# Mutating a nanobody against a Helicobacter Spx/MgsR regulator

The target is a transcriptional regulator of the Spx/MgsR family from Helicobacter, or possibly one domain of it.

Target sequence: MKKCAKIYGIRNCGSVQKALKFLELANVRYDFIDFKLNPPSQADITRWCEIFGIESLLNSKGMTYKKLGLGKQNLNLEDKLKQIEQHPTLIKRPIIEIYETLDTKQPKEFLIGFDETKYKATFSDS

The binder is a nanobody, a single antibody domain with three variable loops, CDR1 to CDR3. Residues are numbered sequentially along each chain, without an antibody numbering scheme.

Starting nanobody: EVQLVESGGGVVQPGGSLRLSCVASRIGYILYGVAWYRQTPGNQRDWLATILLLGTTDYADSVKGRFTVSRDNAKNTVYLQMNSLRPEDTALYYCRDLSHLYWGQGTLVTVSS

In silico complex, binder last:
Amino acid sequence: MKKCAKIYGIRNCGSVQKALKFLELANVRYDFIDFKLNPPSQADITRWCEIFGIESLLNSKGMTYKKLGLGKQNLNLEDKLKQIEQHPTLIKRPIIEIYETLDTKQPKEFLIGFDETKYKATFSDS
Amino acid sequence: EVQLVESGGGVVQPGGSLRLSCVASRIGYILYGVAWYRQTPGNQRDWLATILLLGTTDYADSVKGRFTVSRDNAKNTVYLQMNSLRPEDTALYYCRDLSHLYWGQGTLVTVSS
């Protein structure tokens, strides 16, 4: 294989729909995890922050970010993580964790948001 | 965009050591999650080790105990310390930023007598 994926987001989000369509057309096996039904844990959010960086993780163009006025606040990392825990819609969508095979226990590759060029580079050999 | 730049490769005898470095090409870019890979001619890149921003590490079984990944966040640099080198460690070594998925030029390590 065939890479497998866990994809996290909100199903009605346009970027998530584009990502799901890409994975289906590329015949990539995936599990979709809906943030509204299964909100990410503090551990998940912290791990993603360590992988992507806090500024990449934040959905700064989204309504929640604007409503909370986070662009005008001088929050440190810990405060930003608390805001994300309280408001999961702050998380840029989708997040994809990629496994080398079905038997792989830990993901080795990660994607955030939809970027067709990155998706093609990531899944081109599966 | 941002490129990661590998350095520290060279020629070393079996049993020797080398330390590789990984830096970002763009001023102000912060290294977050970084992974090391290596590649021999005609083969896919093999994952070796990963280090996250706060120091969490993971290693491939093939290098566990011999290689150590570390970071100095004040210098925005990630390192791969390679000890007890063997001829089969000869390869082109790459670091990759987990958030950007681009490959650098690599640094060549040759282990031979």

The site on the target includes a helical stretch carrying T46, C49, E50, I51 and F52, the loop residue G53, and a strand running from K108 through E109 and F110 to L111. Helical residues L77 and K118 complete it.

All structures and changes in binding described here are computed, and none is measured. Each mutant is built on the best design so far, called the reference, and compared with it.

## R96->Y

If the nanobody is given R96->Y in CDR3, it is predicted to bind less strongly. Its R96 only grazes target E109, yet the tyrosine mutant has no reliable docked arrangement. Losing a positive charge near that acidic residue may be the cost, and the starting design remains the reference.

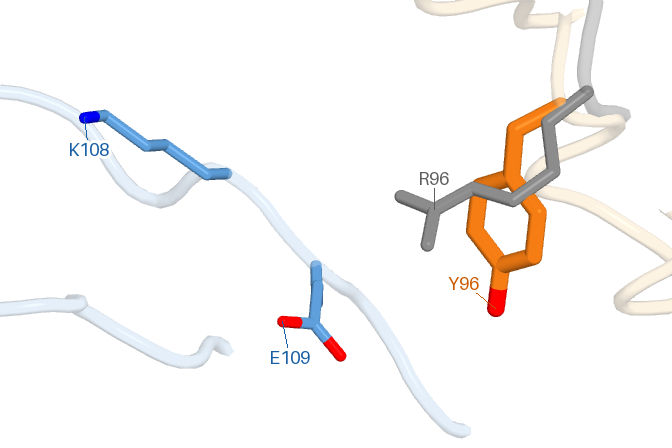
R96->Y near target K108 and E109, with the old side chain gray, the new one orange and target residues blue. Each close-up shows one of several predicted models, with close polar atoms joined by dashes; the description keeps to bonds found in a majority of the models.

## S99->A/H100->Y

The S99->A/H100->Y mutant is modelled as binding about as strongly as the reference. Both serine and alanine at CDR3 position 99 rest against target F52, while histidine and tyrosine at 100 each just brush target K118. The mutations could be individually neutral or could cancel, and the pair is not carried forward.

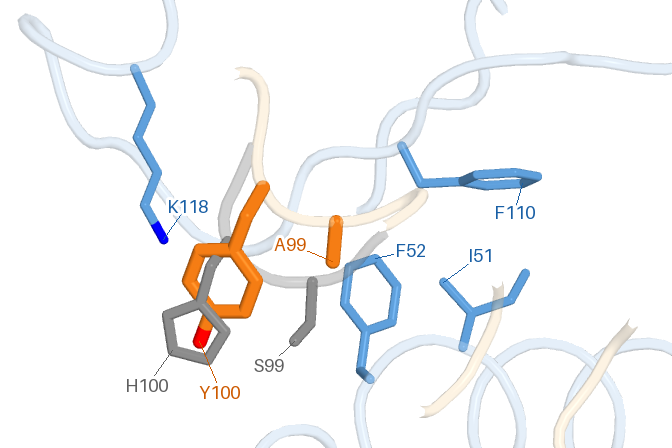
S99->A/H100->Y with target I51, F52, F110 and K118.

## L52->E

L52->E: a worse binder, by prediction. The nanobody's L52, in CDR2, lies against target E50, and the mutant cannot be placed on the target with confidence. A glutamate here would bring two negative charges together, which plausibly disrupts the complex. Leucine stays.

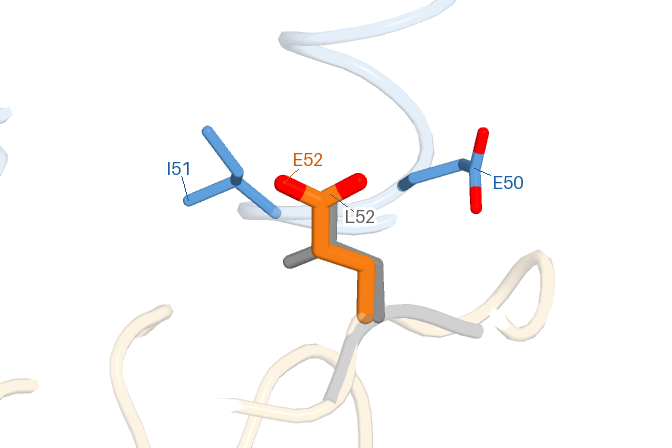
L52->E laid onto the earlier design's pose, beside target E50 and I51.

## G33->Y

As a variant of the reference, G33->Y is predicted to be a weaker binder. The nanobody's G33, in CDR1, forms a hydrogen bond with target E50, backbone to backbone, and the mutant yields no dependable pose. Such a bond brings the chains close, so a bulky ring may be hard to accommodate. Glycine stays.

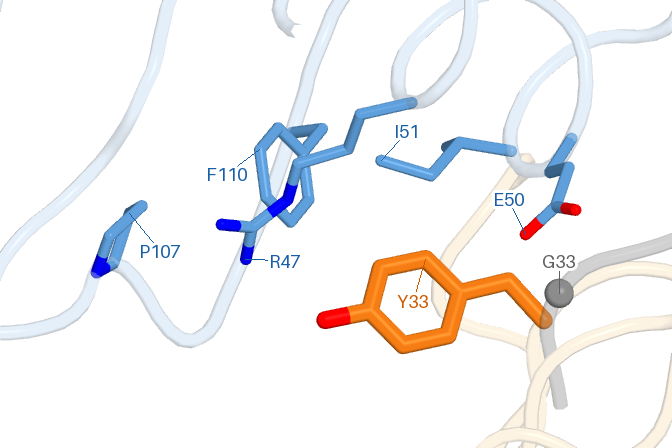
G33->Y with target R47, E50, I51, P107 and F110.

## G33->R/D58->S

The pair G33->R/D58->S is expected to weaken the complex. It replaces the glycine bonded to target E50 and a CDR2 aspartate at the fringe of target K108, and the resulting pose is uncertain. Crowding at 33 would fit the tyrosine result, but the lost negative charge could also matter. Neither mutation is kept.

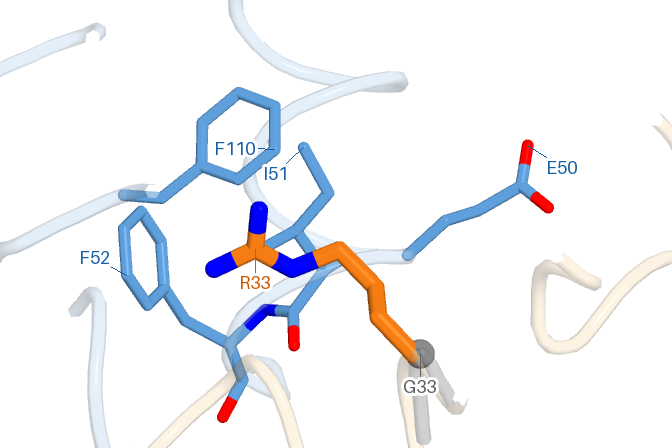
G33->R, from the double mutant, laid onto the earlier design's pose near target E50, I51, F52 and F110.

## S99->A

With S99->A alone, the nanobody is predicted to bind more strongly. Position 99 contacts target F52 both before and after, so the benefit may come from presenting a small nonpolar group to the ring in place of a hydroxyl. It also suggests that H100->Y offset this gain in the earlier pair. This mutant becomes the reference.

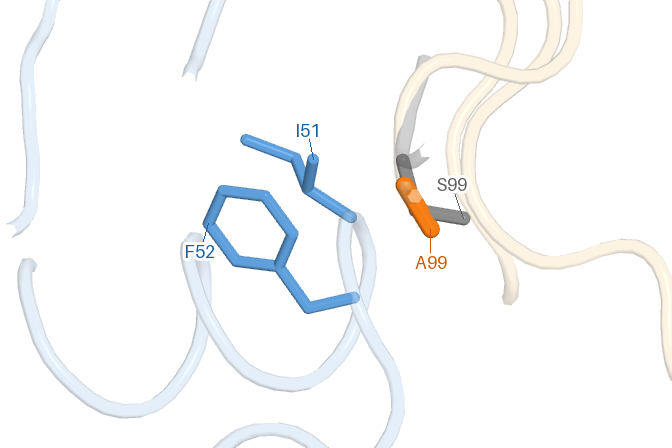
S99->A beside target I51 and F52.

## L101->F

The L101->F mutant is expected to bind less strongly. In CDR3, L101 lies against target K118; phenylalanine adds target L111, and the nanobody's L98 gains contact with target I51.

Elsewhere, however, target I51 loses its backbone hydrogen bond with nanobody G33 and its packing with nanobody L52. A salt bridge now present in the reference, from nanobody D58 to target K108, also disappears. The ring may shift the binder at the expense of these contacts, and it is not kept.

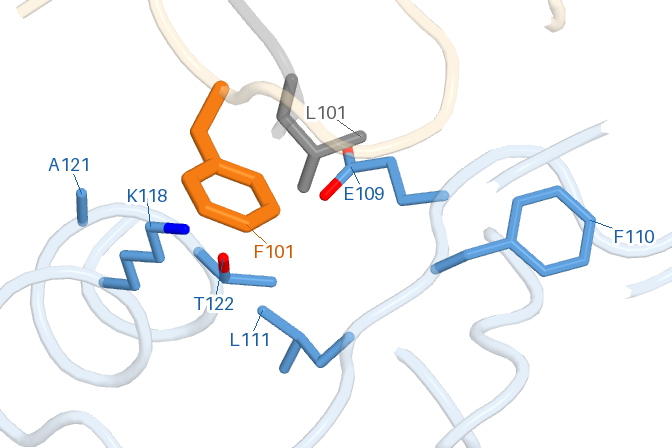
L101->F, with the old binder laid onto the new pose, near target E109, F110, L111, K118, A121 and T122.

## L101->M

L101->M: a poorer predicted binder. Methionine keeps the contact with target K118 and adds target L111, while nanobody L98 again reaches target I51. These gains do not explain the decline, although the two mutants together suggest that more nonpolar contact at 101 is not enough. The reference stands.

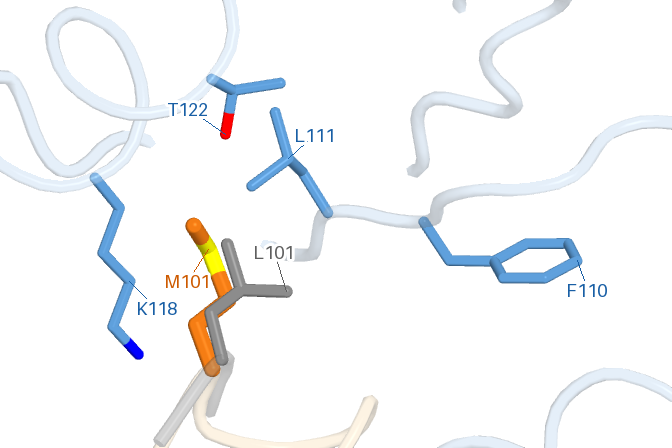
L101->M with target F110, L111, K118 and T122.

## Y32->F

Compared with the reference, Y32->F is a weaker binder in the prediction. This CDR1 ring sits against target F52 and G53 with or without its hydroxyl, and nanobody L98 gains contact with target I51. The contacts offer no clear reason for the result, and the mutation is dropped.

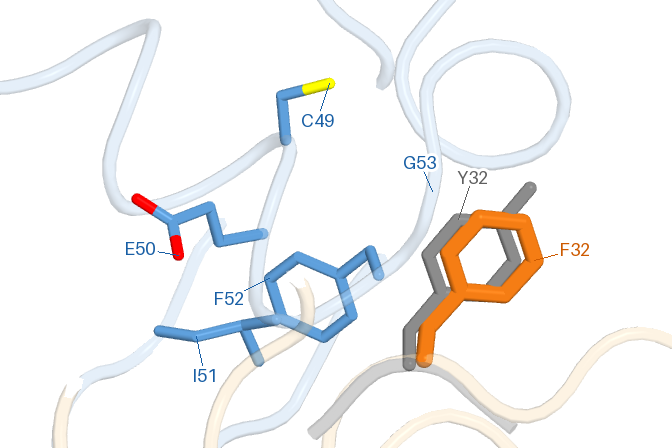
Y32->F beside the target stretch from C49 to G53.

## L52->G

L52->G is expected to strengthen the complex. The nanobody's leucine packs against target E50 and I51, whereas glycine hardly reaches E50. Its CDR2 neighbors take over: the backbone of G55 and the residue T56 both gain hydrogen bonds to target E50. Nanobody L98 also picks up target I51.

Removing the side chain probably lets the loop close around the target's glutamate, so a residue can help by making room for others. This mutant, carrying L52->G/S99->A, becomes the reference.

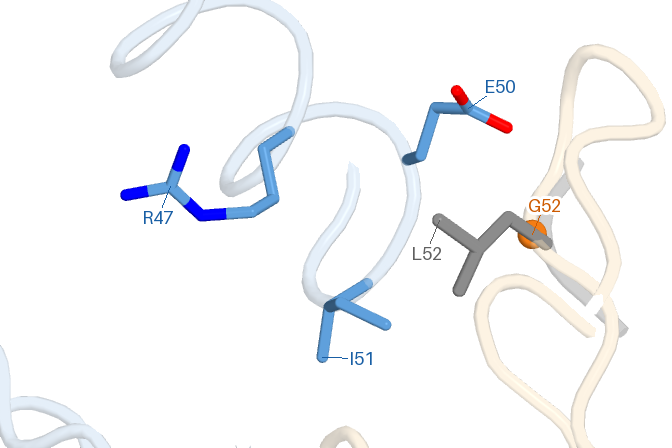
L52->G with target R47, E50 and I51.

## Y32->G/L101->Q

If the reference receives Y32->G/L101->Q, it is predicted to bind more strongly. Position 32 gives up its packing against target F52 and G53 and only skims target E50 and I51. Nanobody G33 loses its backbone bond to target E50 but retains the one to I51.

At 101, leucine simply leans on target K118. Glutamine hydrogen-bonds to that lysine and to the backbone of target F110, and packs against target L111. Its amide can both donate and accept hydrogen bonds, which seems to suit this spot, but neither mutation is tested alone, so the credit belongs to the pair. Both enter the reference.

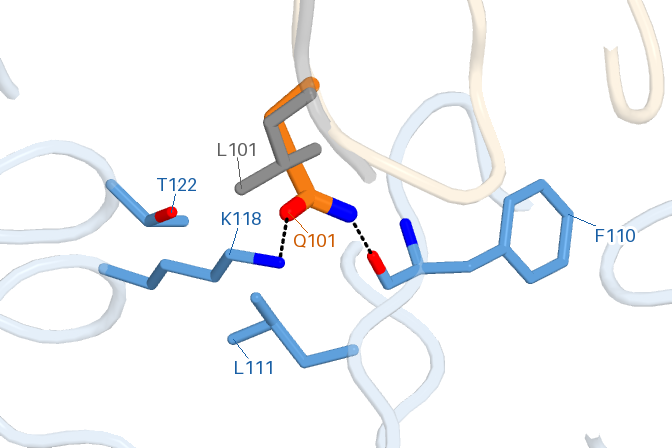
L101->Q, from the double mutant, with target F110, L111, K118 and T122.

## R96->E

The R96->E mutant is computed to bind far less strongly. In the reference, nanobody R96 now forms a salt bridge with target E109; with glutamate, no trustworthy pose emerges. The charge reversal likely turns attraction into repulsion, and together with the tyrosine result it argues for keeping this position positive. Arginine stays.

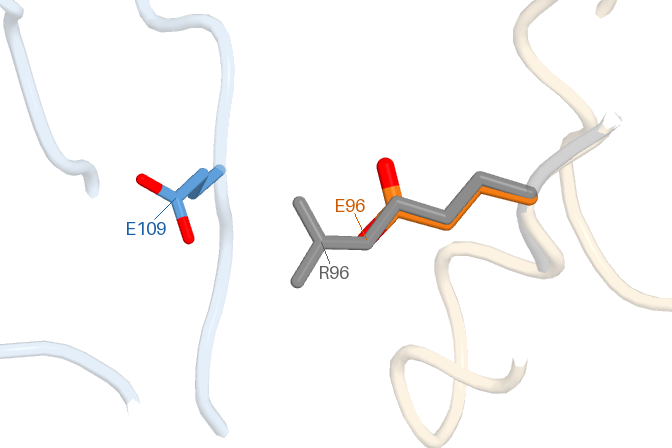
R96->E laid onto the earlier design's pose, beside target E109.

## G55->T

G55->T: essentially no change in predicted binding. Glycine and threonine at this CDR2 position make the same hydrogen bond to target E50. Because the bond comes from the nanobody's backbone, it can plausibly survive a modest change of side chain. The reference keeps glycine.

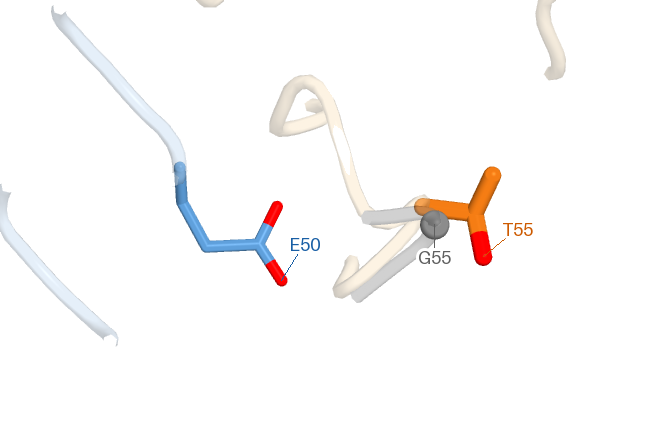
G55->T beside target E50.

## G33->K/L53->R

As a variant of the reference, G33->K/L53->R is predicted to be a much weaker binder. Lysine keeps the backbone bond to target I51 and adds packing there. Arginine, in CDR2, preserves leucine's contacts with target E50, touches target G53 and forms a salt bridge with target E55. Nanobody L54 and A99 gain contacts with target C49 and I51, respectively.

Against this, nanobody W47 loses target K108, L98 loses target I51, and Q101 loses its packing on target L111. A side chain at 33 may displace these contacts, though the blame cannot be divided between the mutations. Both are dropped.

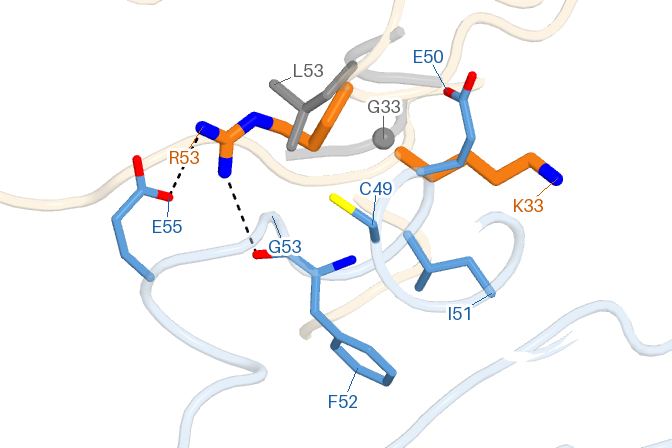
G33->K/L53->R with target C49, E50, I51, F52, G53 and E55.

## L53->F

L53->F is expected to leave the complex about as strong as before. Phenylalanine retains leucine's packing and backbone hydrogen bonds with target E50 and spreads onto target C49, G53, I54 and L77. Nanobody I30 reaches target E55, L54 reaches target C49, and G33 regains its bond to target E50.

Meanwhile, nanobody W47 leaves target K108, and L98 leaves target I51 and F110. Gains on one side appear to balance losses on the other, and the reference is unchanged.

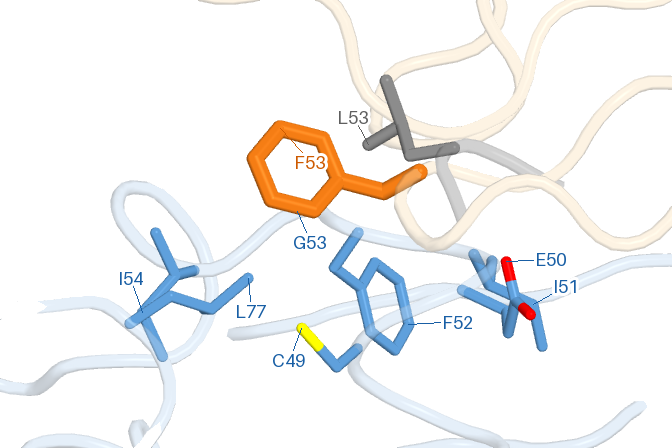
L53->F with target C49, E50, I51, F52, G53, I54 and L77.

## G33->L/L53->M

With G33->L/L53->M, the nanobody is predicted to bind less strongly. Both positions keep their backbone bonds. Leucine adds packing against target I51 and F110, and methionine extends from target E50 to F52 and G53. Nanobody L98 gains a backbone bond with target F110, while L54 and A99 reach target C49 and I51.

Yet the contacts lost with G33->K/L53->R vanish again: nanobody W47, L98 and Q101 stop packing against target K108, I51 and L111, respectively. Filling position 33 is a plausible common cause, though it is not isolated here. The pair is not kept.

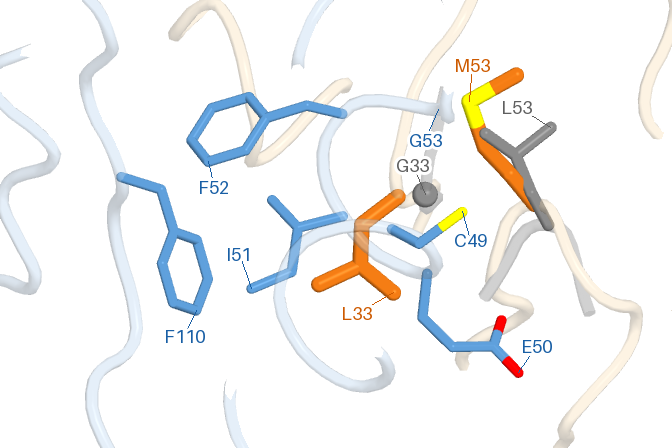
G33->L/L53->M with target C49, E50, I51, F52, G53 and F110.

## A99->L

The A99->L mutant is modelled as binding much less strongly. Leucine contacts target F52 as alanine does, but nanobody Q101 loses its hydrogen bond to target K118. The larger side chain may push CDR3 out of position, suggesting that size matters here as well as nonpolar character. Alanine stays.

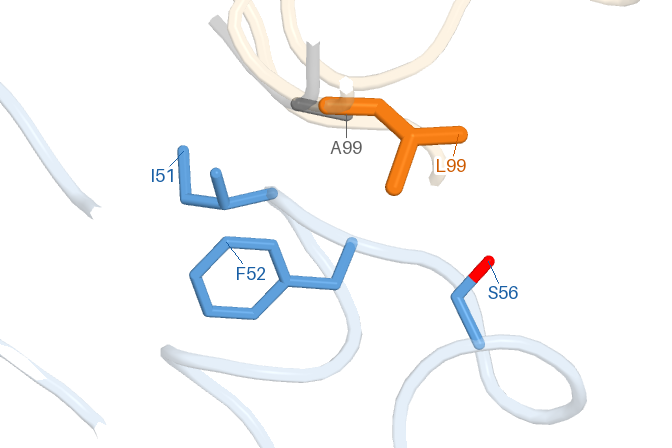
A99->L with target I51, F52 and S56.

## Q101->W

Q101->W: a far worse binder, by prediction. Tryptophan lies against target K118 and A121, giving up glutamine's hydrogen bonds to target F110 and K118 and its contact with target L111. As with phenylalanine and methionine, a larger hydrophobic residue does not pay here, and the lost polar bonds probably deepen the cost. Glutamine stays.

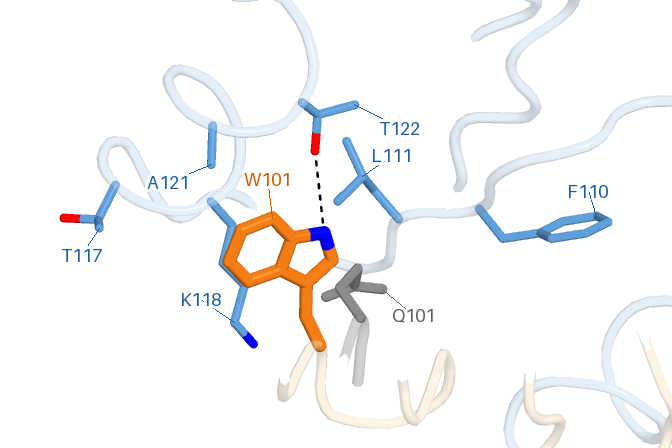
Q101->W with target F110, L111, T117, K118, A121 and T122.

## The final design

The best design carries Y32->G/L52->G/S99->A/L101->Q. It is predicted to bind far more strongly than the starting nanobody, and its interface is modelled with confidence.

Final nanobody: EVQLVESGGGVVQPGGSLRLSCVASRIGYILGGVAWYRQTPGNQRDWLATIGLLGTTDYADSVKGRFTVSRDNAKNTVYLQMNSLRPEDTALYYCRDLAHQYWGQGTLVTVSS

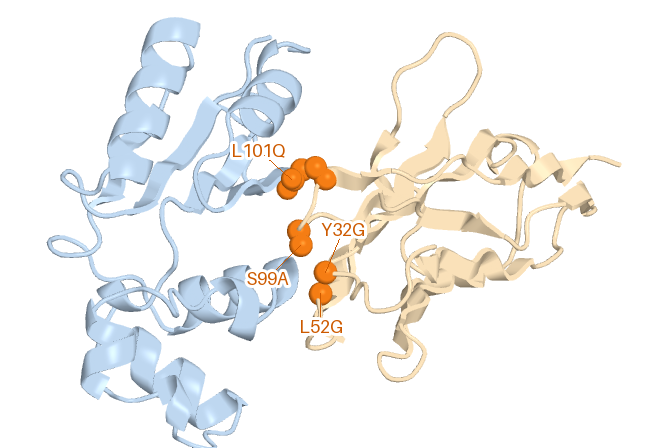
The final complex, with the target pale blue, the binder pale orange and side chains that differ from the start shown as orange spheres.

## What this target wants from a binder

The predictions favor a CDR2 loop that surrounds target E50 with hydrogen bonds, from the backbone of nanobody residues 53 to 56 and from the T56 side chain. Glycine at 52 appears to make room for this. Threonine at 55 and phenylalanine at 53 are tolerated without benefit. In CDR1, the predictions favor glycine at 33, its backbone bonded to target I51; glycine at 32 is supported only in combination with Q101.

In CDR3, the favored residues are a positive R96 opposite target E109, a small nonpolar A99 against target F52, and a polar Q101 linking the target's F110 backbone with its K118. Nanobody L98, against target I51 and F110, and framework W47, against target K108, supply further packing, although neither is tested by mutation.

The predictions disfavor glutamate at nanobody position 52 or 96, large side chains at 33 or 99, and larger hydrophobic residues at 101. Above all, they caution against adding local contact at the expense of interactions elsewhere in the site.